# Reading a Nanobody Interface on CheX

The surface of the target that this binder covers has two characters. One part is greasy, built from leucines and an alanine on neighbouring helices. Beside it lies a strongly acidic stretch, where several aspartates and a glutamate crowd a loop and the start of a helix. The target is CheX, a bacterial phosphatase that removes the phosphate from the chemotaxis protein CheY-P. The binder is a nanobody, whose three variable loops are called CDR1, CDR2 and CDR3.

Both the structures and the binding effects described here are inferred by computation, not observed in an experiment.

Target sequence: MKAEYINPFVSAAIDVFSTMLQCELTRGKLTIGNGAQPTMDISGVIGLSGRATGTVVLSLDRAVALSATEILLSQKCDSIDGDVIDAVGELTNMVAGRAKAGLEHLAMSLALPTVITGKNHVISFGSATQTLAIPFTCEWGGAVLEVGLVESPEVAAESMLAGAGATA

Starting nanobody: QVQLVESGGGLVQAGGSLRLSCGASGTIFSFNLMGWYRQASGKQRELVASITKSGRTKYADSVKGRFTISRDNAKNTVYLQMNSLKPEDTAVYYCKATLFNSYGKYDYWGQGTQVTVSS

In silico complex, binder last:
Amino acid sequence: MKAEYINPFVSAAIDVFSTMLQCELTRGKLTIGNGAQPTMDISGVIGLSGRATGTVVLSLDRAVALSATEILLSQKCDSIDGDVIDAVGELTNMVAGRAKAGLEHLAMSLALPTVITGKNHVISFGSATQTLAIPFTCEWGGAVLEVGLVESPEVAAESMLAGAGATA
Amino acid sequence: QVQLVESGGGLVQAGGSLRLSCGASGTIFSFNLMGWYRQASGKQRELVASITKSGRTKYADSVKGRFTISRDNAKNTVYLQMNSLKPEDTAVYYCKATLFNSYGKYDYWGQGTQVTVSS
């Protein structure tokens, strides 16, 4: 995965939290992984397909998920339930959707989000998929965004030809 | 476009009951939150009751024990059962629905239905 492909997702996460939740994310250090997942309490997972294929995972601390849901619903939330699961799925959808707009040349479509709950759950991208992970902090706690994205053979070939042409 | 249509309002004597309904059209998605607000003449609009997609409810203190909110997610319909009605319950009752999608959070309002409780 090209490192530059993570930037629209990072920007989207910060924008979604700021505009939808009035919550400012502070990004941490980018890491490279093999799809090992963080030990957060709830994760939204959404697939991307088109001229690139991949997966976006947004993982949240319990406190972050509850607080985000309280903002979105204007109601107190004290446990991870169906409302919290739906909110995390929609936040993941918002992040992936806004990031997709920054990658228009890949002409991607979003799958429906899947939400995974449970302490110490593991989400694997498979050993062949290189992923990038970015931790965030905010006033409510921690979050992690992980993305694995692979260009189609046609896009990869176009990049090689464009690079060769650019040396002229 | 999303439209919310209230029904079931009318005139009732104190101590009576009414059932309000609000149906939605123009979307296939279930709303994340549906609810009822009311506005009496000369007052600000206030929350009466709300219900989430999972069935979590919230009520104004003035209606607890007398009003019951429910919803049918498949029909995108919310109901308000109003029992032991009092003259102070007289107001226009508005349906509200909230939807989250990839573009954000959107609130929709119905046009309202009059409820009048005579002494």

Residues are numbered sequentially along each chain shown. Each variant is built on the current lead, the best design so far, which at first is the starting nanobody.

## 1. Thr52 and Lys53 in CDR2

The edits are p.Thr52Val and p.Lys53Ser. In the current lead, binder Thr52 hydrogen-bonds to and packs against target Asp83, while binder Lys53 forms a salt bridge with target Asp86.

Together they are predicted to impair binding severely, so the lead stands. The model no longer settles on a trustworthy placement, leaving no new contacts to read. A likely reason is that the pair removes a hydrogen-bonding group and a positive charge facing acidic residues, though the two effects cannot be separated.

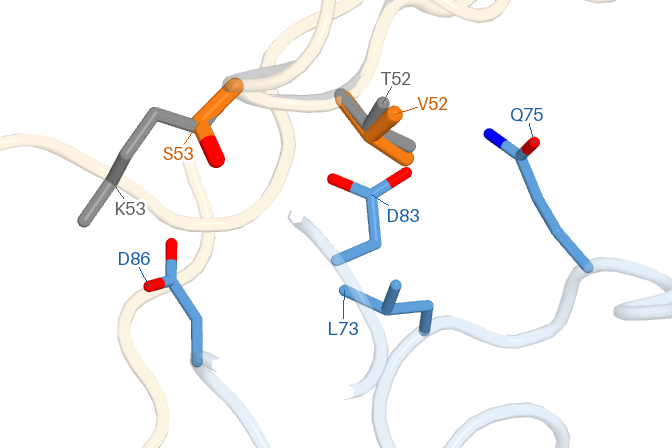
p.Thr52Val and p.Lys53Ser, laid onto the earlier design's pose near target Leu73, Gln75, Asp83 and Asp86, with old side chains gray, new ones orange and the target's residues blue. These views use one predicted model apiece and draw its polar contacts as dashes; the discussion ignores those that don't recur across predictions.

## 2. Thr52 alone

The edit is p.Thr52Asp. Binder Thr52 still has its hydrogen bond and packing at target Asp83.

This variant, too, is predicted to impair binding by a wide margin, and the lead is kept. Again no reliable pose emerges. The probable problem is charge: aspartate brings a negative group to a spot beside a target aspartate.

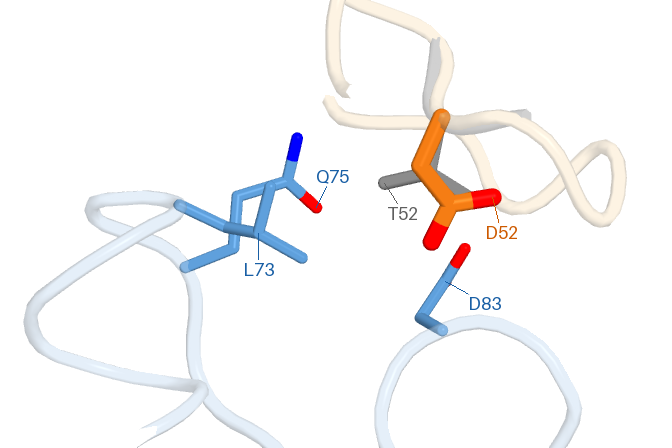
p.Thr52Asp, laid onto the earlier design's pose, with target Leu73, Gln75 and Asp83.

## 3. Lys58 in CDR2 and Phe100 in CDR3

The edits are p.Lys58Thr and p.Phe100Leu. Binder Lys58 packs on target Gln75; binder Phe100 lies against target Leu72, Leu73 and Glu90.

The pair is predicted to improve binding and becomes the current lead. Thr58 now hydrogen-bonds to Gln75, and Leu100 keeps its packing on Leu72 and Glu90 but not Leu73. Binder Thr52 also gains packing on Gln75. The new polar contact at Gln75 may help, but nothing here isolates either edit.

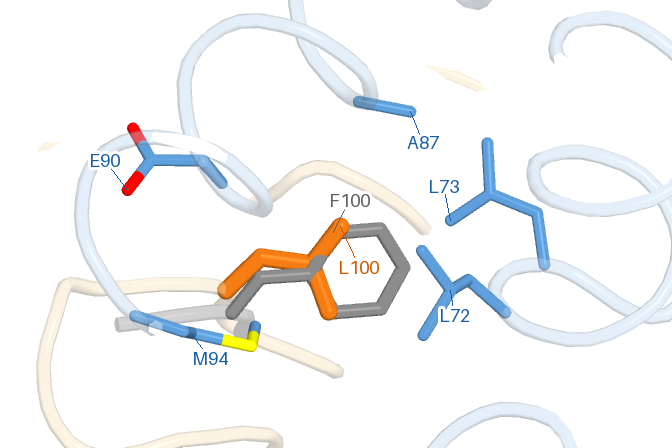
p.Phe100Leu near target Leu72, Leu73, Ala87, Glu90 and Met94.

## 4. Leu33, Leu100 and Lys105

The edits are p.Leu33Asn in CDR1, with p.Leu100Phe and p.Lys105Leu in CDR3. Binder Leu33 packs on target Leu73, Leu100 on target Leu72 and Glu90, and the Lys105 side chain hydrogen-bonds to the backbone of target Leu72.

This variant is predicted to impair binding, and the lead does not change. Asn33 hydrogen-bonds to Gln75 and the backbone of Leu73, and Phe100 touches Leu72, Leu73, Ala87 and Glu90. Leu105, however, only grazes Met20 and Leu72. Its side chain cannot hydrogen-bond, which may explain part of the loss; the gains elsewhere evidently do not compensate.

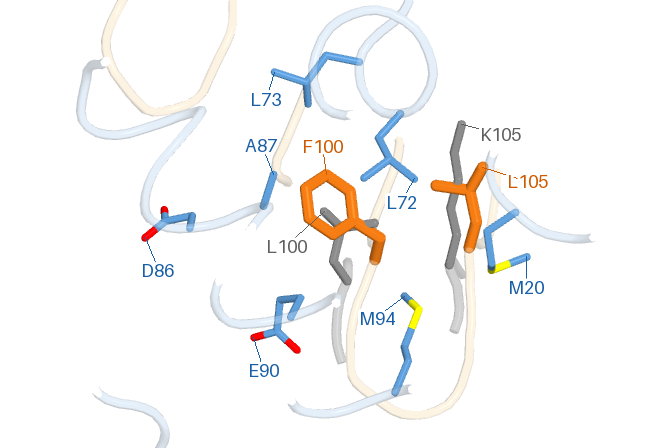
p.Leu100Phe and p.Lys105Leu near target Met20, Leu72, Leu73, Asp86, Ala87, Glu90 and Met94.

## 5. Lys53, Arg56 and Ser102

The edits are p.Lys53Asp, p.Arg56Asn and p.Ser102Tyr. Binder Lys53 pairs with target Asp86. Binder Arg56 forms salt bridges with target Asp81 and Asp83, packs on Cys77, and hydrogen-bonds through its side chain to the backbone of Lys76 and Ser79. Binder Ser102, in CDR3, packs on target Asn93.

The combination is predicted to impair binding and is not carried forward. Asp53 sits near Asp86, negative beside negative, a plausible source of trouble. Asn56 still hydrogen-bonds to Asp81 and Asp83, while Tyr102 spreads over Asn93, Gly97 and Leu110. The edits' separate shares remain unknown.

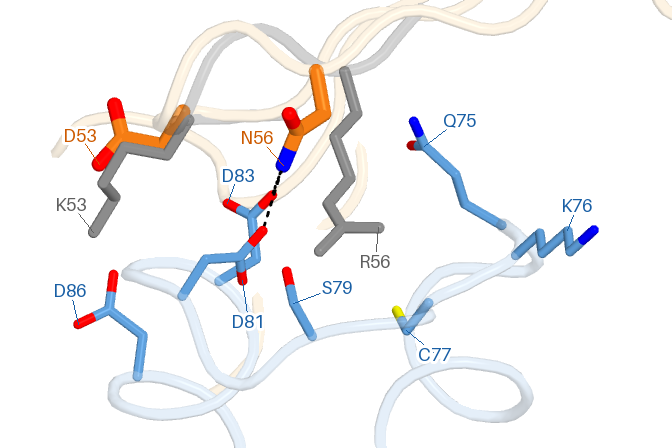
p.Arg56Asn and p.Lys53Asp near target Gln75, Lys76, Cys77, Ser79, Asp81, Asp83 and Asp86.

## 6. Gly104 in CDR3

The edit is p.Gly104Arg. Binder Gly104 makes only slight contact with target Met20 and Met94.

Binding is predicted to be impaired, and heavily; the lead stays. Yet Arg104 has the same light contacts, and neighbouring binder Tyr103 even gains a backbone hydrogen bond to target Arg98. The contacts do not explain the result.

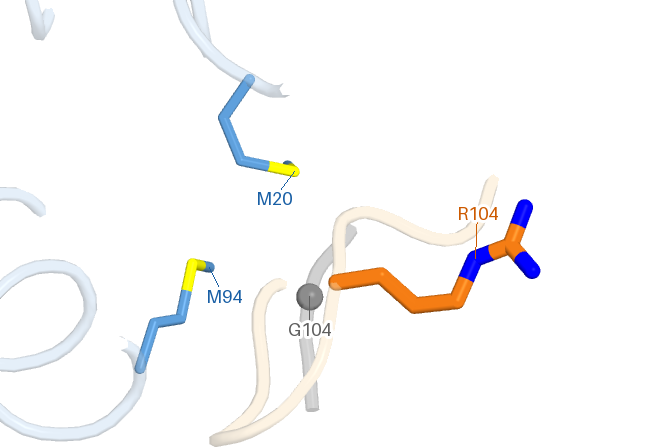
p.Gly104Arg beside target Met20 and Met94.

## 7. Leu33 in CDR1

The edit is p.Leu33Ser. Binder Leu33 packs on target Leu73.

This variant is predicted to leave binding about unchanged, so the lead is retained. Ser33 hardly reaches Leu73, as its smaller side chain would suggest. Meanwhile, binder Leu100 picks up packing on target Ala87 and Lys105 on Leu72, which may offset the loss.

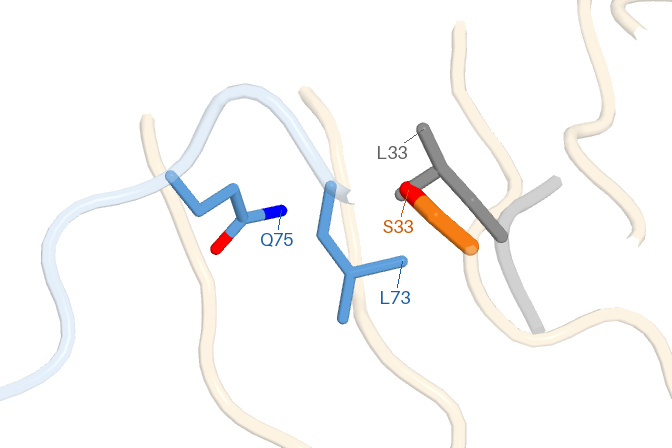
p.Leu33Ser near target Leu73 and Gln75.

## 8. Ser102 in CDR3

The edit is p.Ser102Thr. Binder Ser102 rests against target Asn93.

No real change in binding is predicted, and the lead remains. Thr102 packs on the same asparagine, as might be expected of two small side chains that both carry a hydroxyl group.

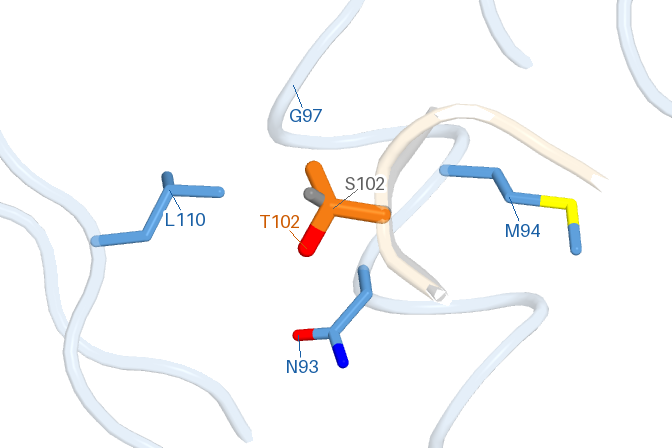
p.Ser102Thr near target Asn93, Met94, Gly97 and Leu110.

## 9. Thr52, Ser102 and Lys105

The edits are p.Thr52Pro, p.Ser102Gly and p.Lys105Arg. Binder Thr52 packs on target Gln75 and Asp83 and hydrogen-bonds to Asp83; Ser102 packs on Asn93; the Lys105 side chain hydrogen-bonds to the backbone of Leu72.

The trio is predicted to bind about as well as the lead, which is kept. Pro52 retains the packing but not the hydrogen bond. Gly102 makes a backbone hydrogen bond to target Glu90, while Arg105 has only glancing contacts. Binder Arg56 loses its salt bridge with Asp83, but Leu100 gains packing on Leu73 and Ala87. Gains and losses may roughly cancel.

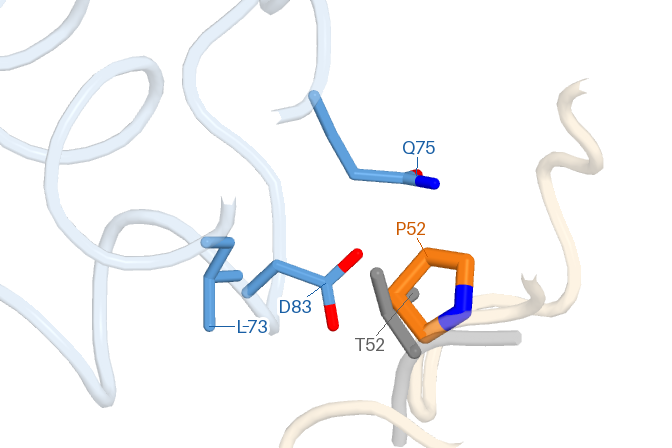
p.Thr52Pro near target Leu73, Gln75 and Asp83.

## 10. Ser102 again

The edit is p.Ser102Gly, now by itself. As before, binder Ser102 packs on target Asn93.

Here binding is predicted to improve, and the variant becomes the current lead. Gly102 gives up that packing for a backbone hydrogen bond to target Glu90. Binder Ser54 gains a hydrogen bond to Asp81, and Leu100 packs on Ala87. Glycine's lack of a side chain may let the loop sit closer to the target.

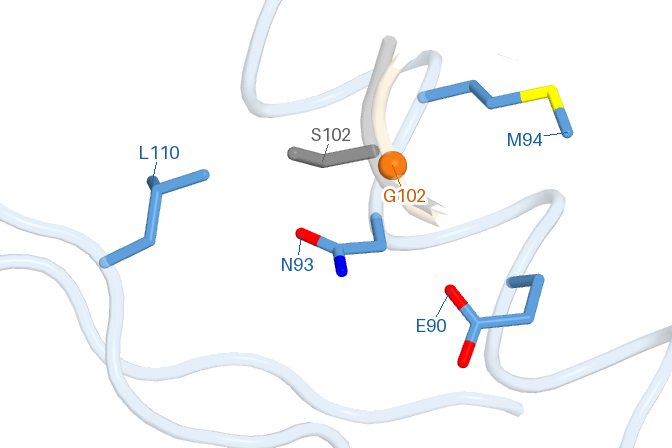
p.Ser102Gly near target Glu90, Asn93, Met94 and Leu110.

## 11. Ser54 and Asn101

The edits are p.Ser54Met in CDR2 and p.Asn101Leu in CDR3. Binder Ser54 hydrogen-bonds to target Asp81 and Asp83 and also makes a backbone hydrogen bond to Asp83. Binder Asn101 only brushes target Glu90 and Met94.

The pair is predicted to impair binding drastically, and the lead is unchanged. Met54 packs on Asp81, Gly82 and Asp83 and keeps the backbone bond; Leu101 just touches Glu90. Methionine's greasy side chain cannot replace serine's hydrogen bonds to the acids, a likely but unisolated cause.

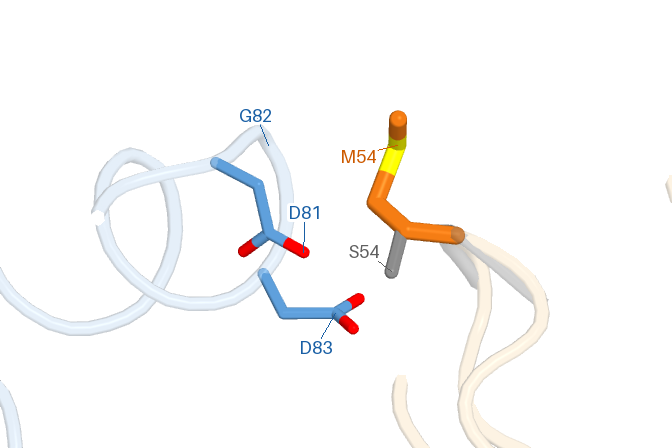
p.Ser54Met near target Asp81, Gly82 and Asp83.

## 12. Ser50, Gly102 and Gly104

The edits are p.Ser50Arg, p.Gly102Glu and p.Gly104Tyr. Binder Ser50, in CDR2, hydrogen-bonds to target Gln75; Gly102 holds its backbone bond to Glu90; Gly104 lightly touches Met20 and Met94.

A large impairment of binding is predicted, and the lead stands. With no dependable pose, there are no new contacts to interpret. All three side chains are much bulkier than those they replace, which may be too much for a close-fitting surface, but no single edit can be blamed.

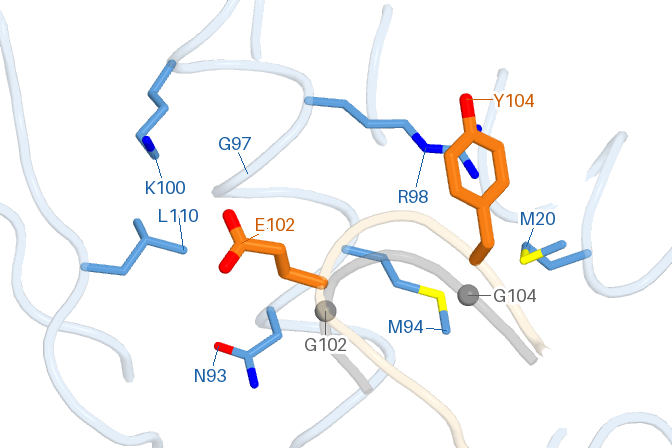
p.Gly102Glu and p.Gly104Tyr near target Met20, Asn93, Met94, Gly97, Arg98, Lys100 and Leu110.

## 13. Arg56 in CDR2

The edit is p.Arg56Asn. Binder Arg56 has its salt bridges to target Asp81 and Asp83, its packing on Cys77, and its side-chain hydrogen bonds to the backbone of Lys76 and Ser79.

Binding is predicted to stay about the same, and the lead is not replaced. Asn56 hydrogen-bonds to both aspartates and adds a backbone hydrogen bond to Gln75. These polar contacts may make up for the lost charge.

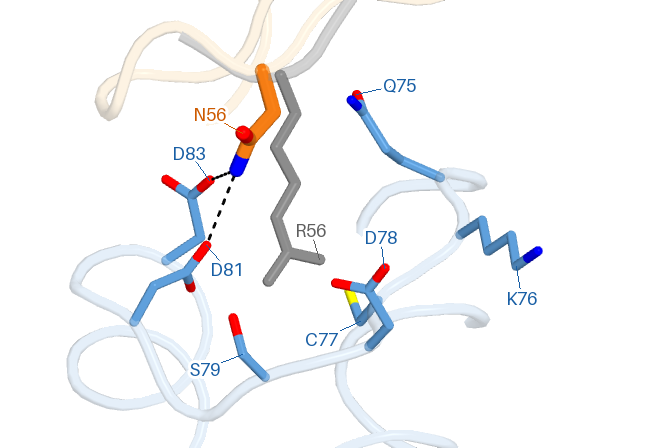
p.Arg56Asn near target Gln75, Lys76, Cys77, Asp78, Ser79, Asp81 and Asp83.

## 14. Phe29, Leu33 and Arg56

The edits are p.Phe29Ser and p.Leu33Ile in CDR1, with p.Arg56Asn in CDR2. Binder Phe29 has no steady contact with the target, Leu33 packs on target Leu73 and Gln75, and Arg56 engages the acidic loop as just described.

This variant is predicted to improve binding and becomes the current lead. Ser29 still makes no steady contact, Ile33 packs on the same two residues, and Asn56 bonds as it did alone. Since p.Arg56Asn alone changed little, the gain probably needs one or both CDR1 edits. The contacts do not show why.

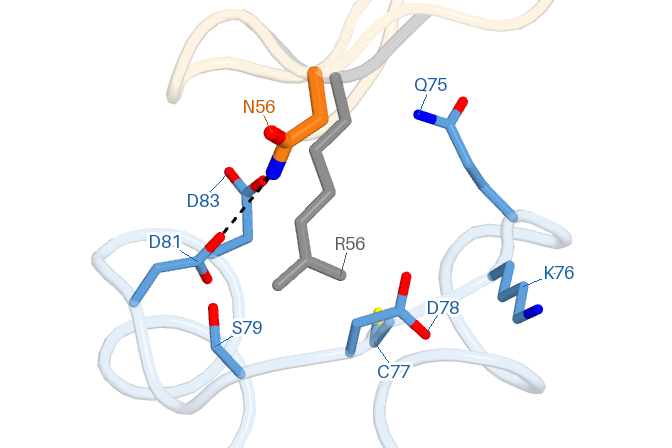
p.Arg56Asn near target Gln75, Lys76, Cys77, Asp78, Ser79, Asp81 and Asp83, in the variant that also carries p.Phe29Ser and p.Leu33Ile.

## 15. Leu100 and Asn101

The edits are p.Leu100Lys and p.Asn101Lys. Binder Leu100 packs on target Leu72, Ala87 and Glu90, while Asn101 barely meets Glu90 and Met94.

The two lysines are predicted to impair binding greatly, and the lead is kept. No pose can be trusted. Placing a charged side chain against the greasy Leu72 and Ala87 is a reasonable suspect, even with Glu90 nearby, but the edits were not separated.

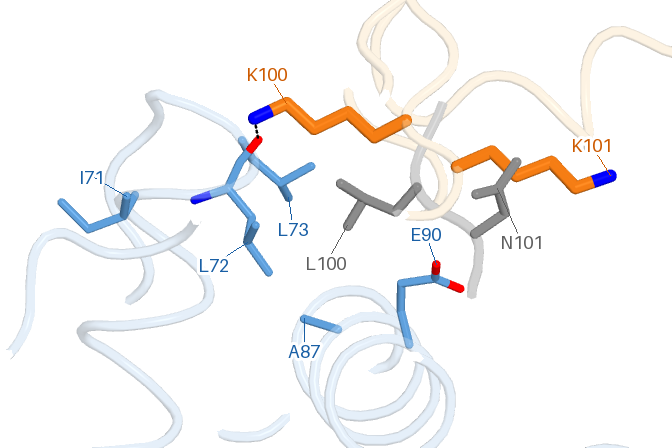
p.Leu100Lys and p.Asn101Lys near target Ile71, Leu72, Leu73, Ala87 and Glu90.

## 16. Lys53 alone

The edit is p.Lys53Pro. Binder Lys53 forms its salt bridge with target Asp86.

The edit is predicted to impair binding profoundly, so the lead holds. Pro53 scarcely touches Asp83. Binder Phe31 gains packing on Leu73, Asp86 and Ala87, but Ile33, Leu100 and Lys105 each lose some. Proline has no positive charge to offer Asp86, which probably matters most.

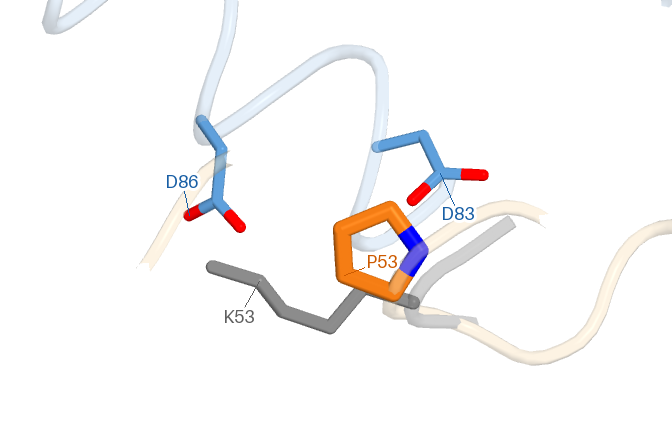
p.Lys53Pro near target Asp83 and Asp86.

## The overall best design

The best design overall is the lead from variant 14. It carries p.Phe29Ser, p.Leu33Ile, p.Arg56Asn, p.Lys58Thr, p.Phe100Leu and p.Ser102Gly, and its predicted gain over the starting nanobody is large.

Best design: QVQLVESGGGLVQAGGSLRLSCGASGTISSFNIMGWYRQASGKQRELVASITKSGNTTYADSVKGRFTISRDNAKNTVYLQMNSLKPEDTAVYYCKATLLNGYGKYDYWGQGTQVTVSS

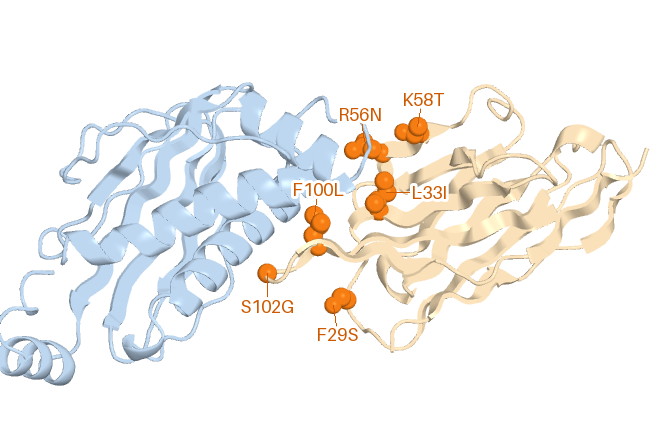
The whole complex, with the target pale blue, the binder pale orange and the side chains that differ from the start shown as orange spheres.

## What this target wants from a binder

On the acidic side, the predictions favor a positive charge at binder position 53, facing target Asp86: every replacement of Lys53 ranks lower, and proline does so on its own. At position 52, they favor threonine and warn against aspartate; proline was tolerated only alongside other edits. Small polar residues suit positions 50 and 54, though their replacements were tested only in combinations. At 56, arginine and asparagine are predicted to serve about equally well.

On the greasy side, the predictions favor an uncharged, medium-sized side chain such as leucine at position 100, against target Leu72 and Ala87. Position 33 is more forgiving: serine matches leucine, and isoleucine belongs to the best design. Lysine at 105 is a sensible choice for its bond to the Leu72 backbone, although arginine appeared in a variant that held level.

Where CDR3 runs close to the target, the predictions favor glycine. At 102 it outranks serine, and at 104 arginine is strongly disfavored. The main things to avoid are negative charge facing the aspartates, lysine against the leucine patch, and bulk at the glycine positions.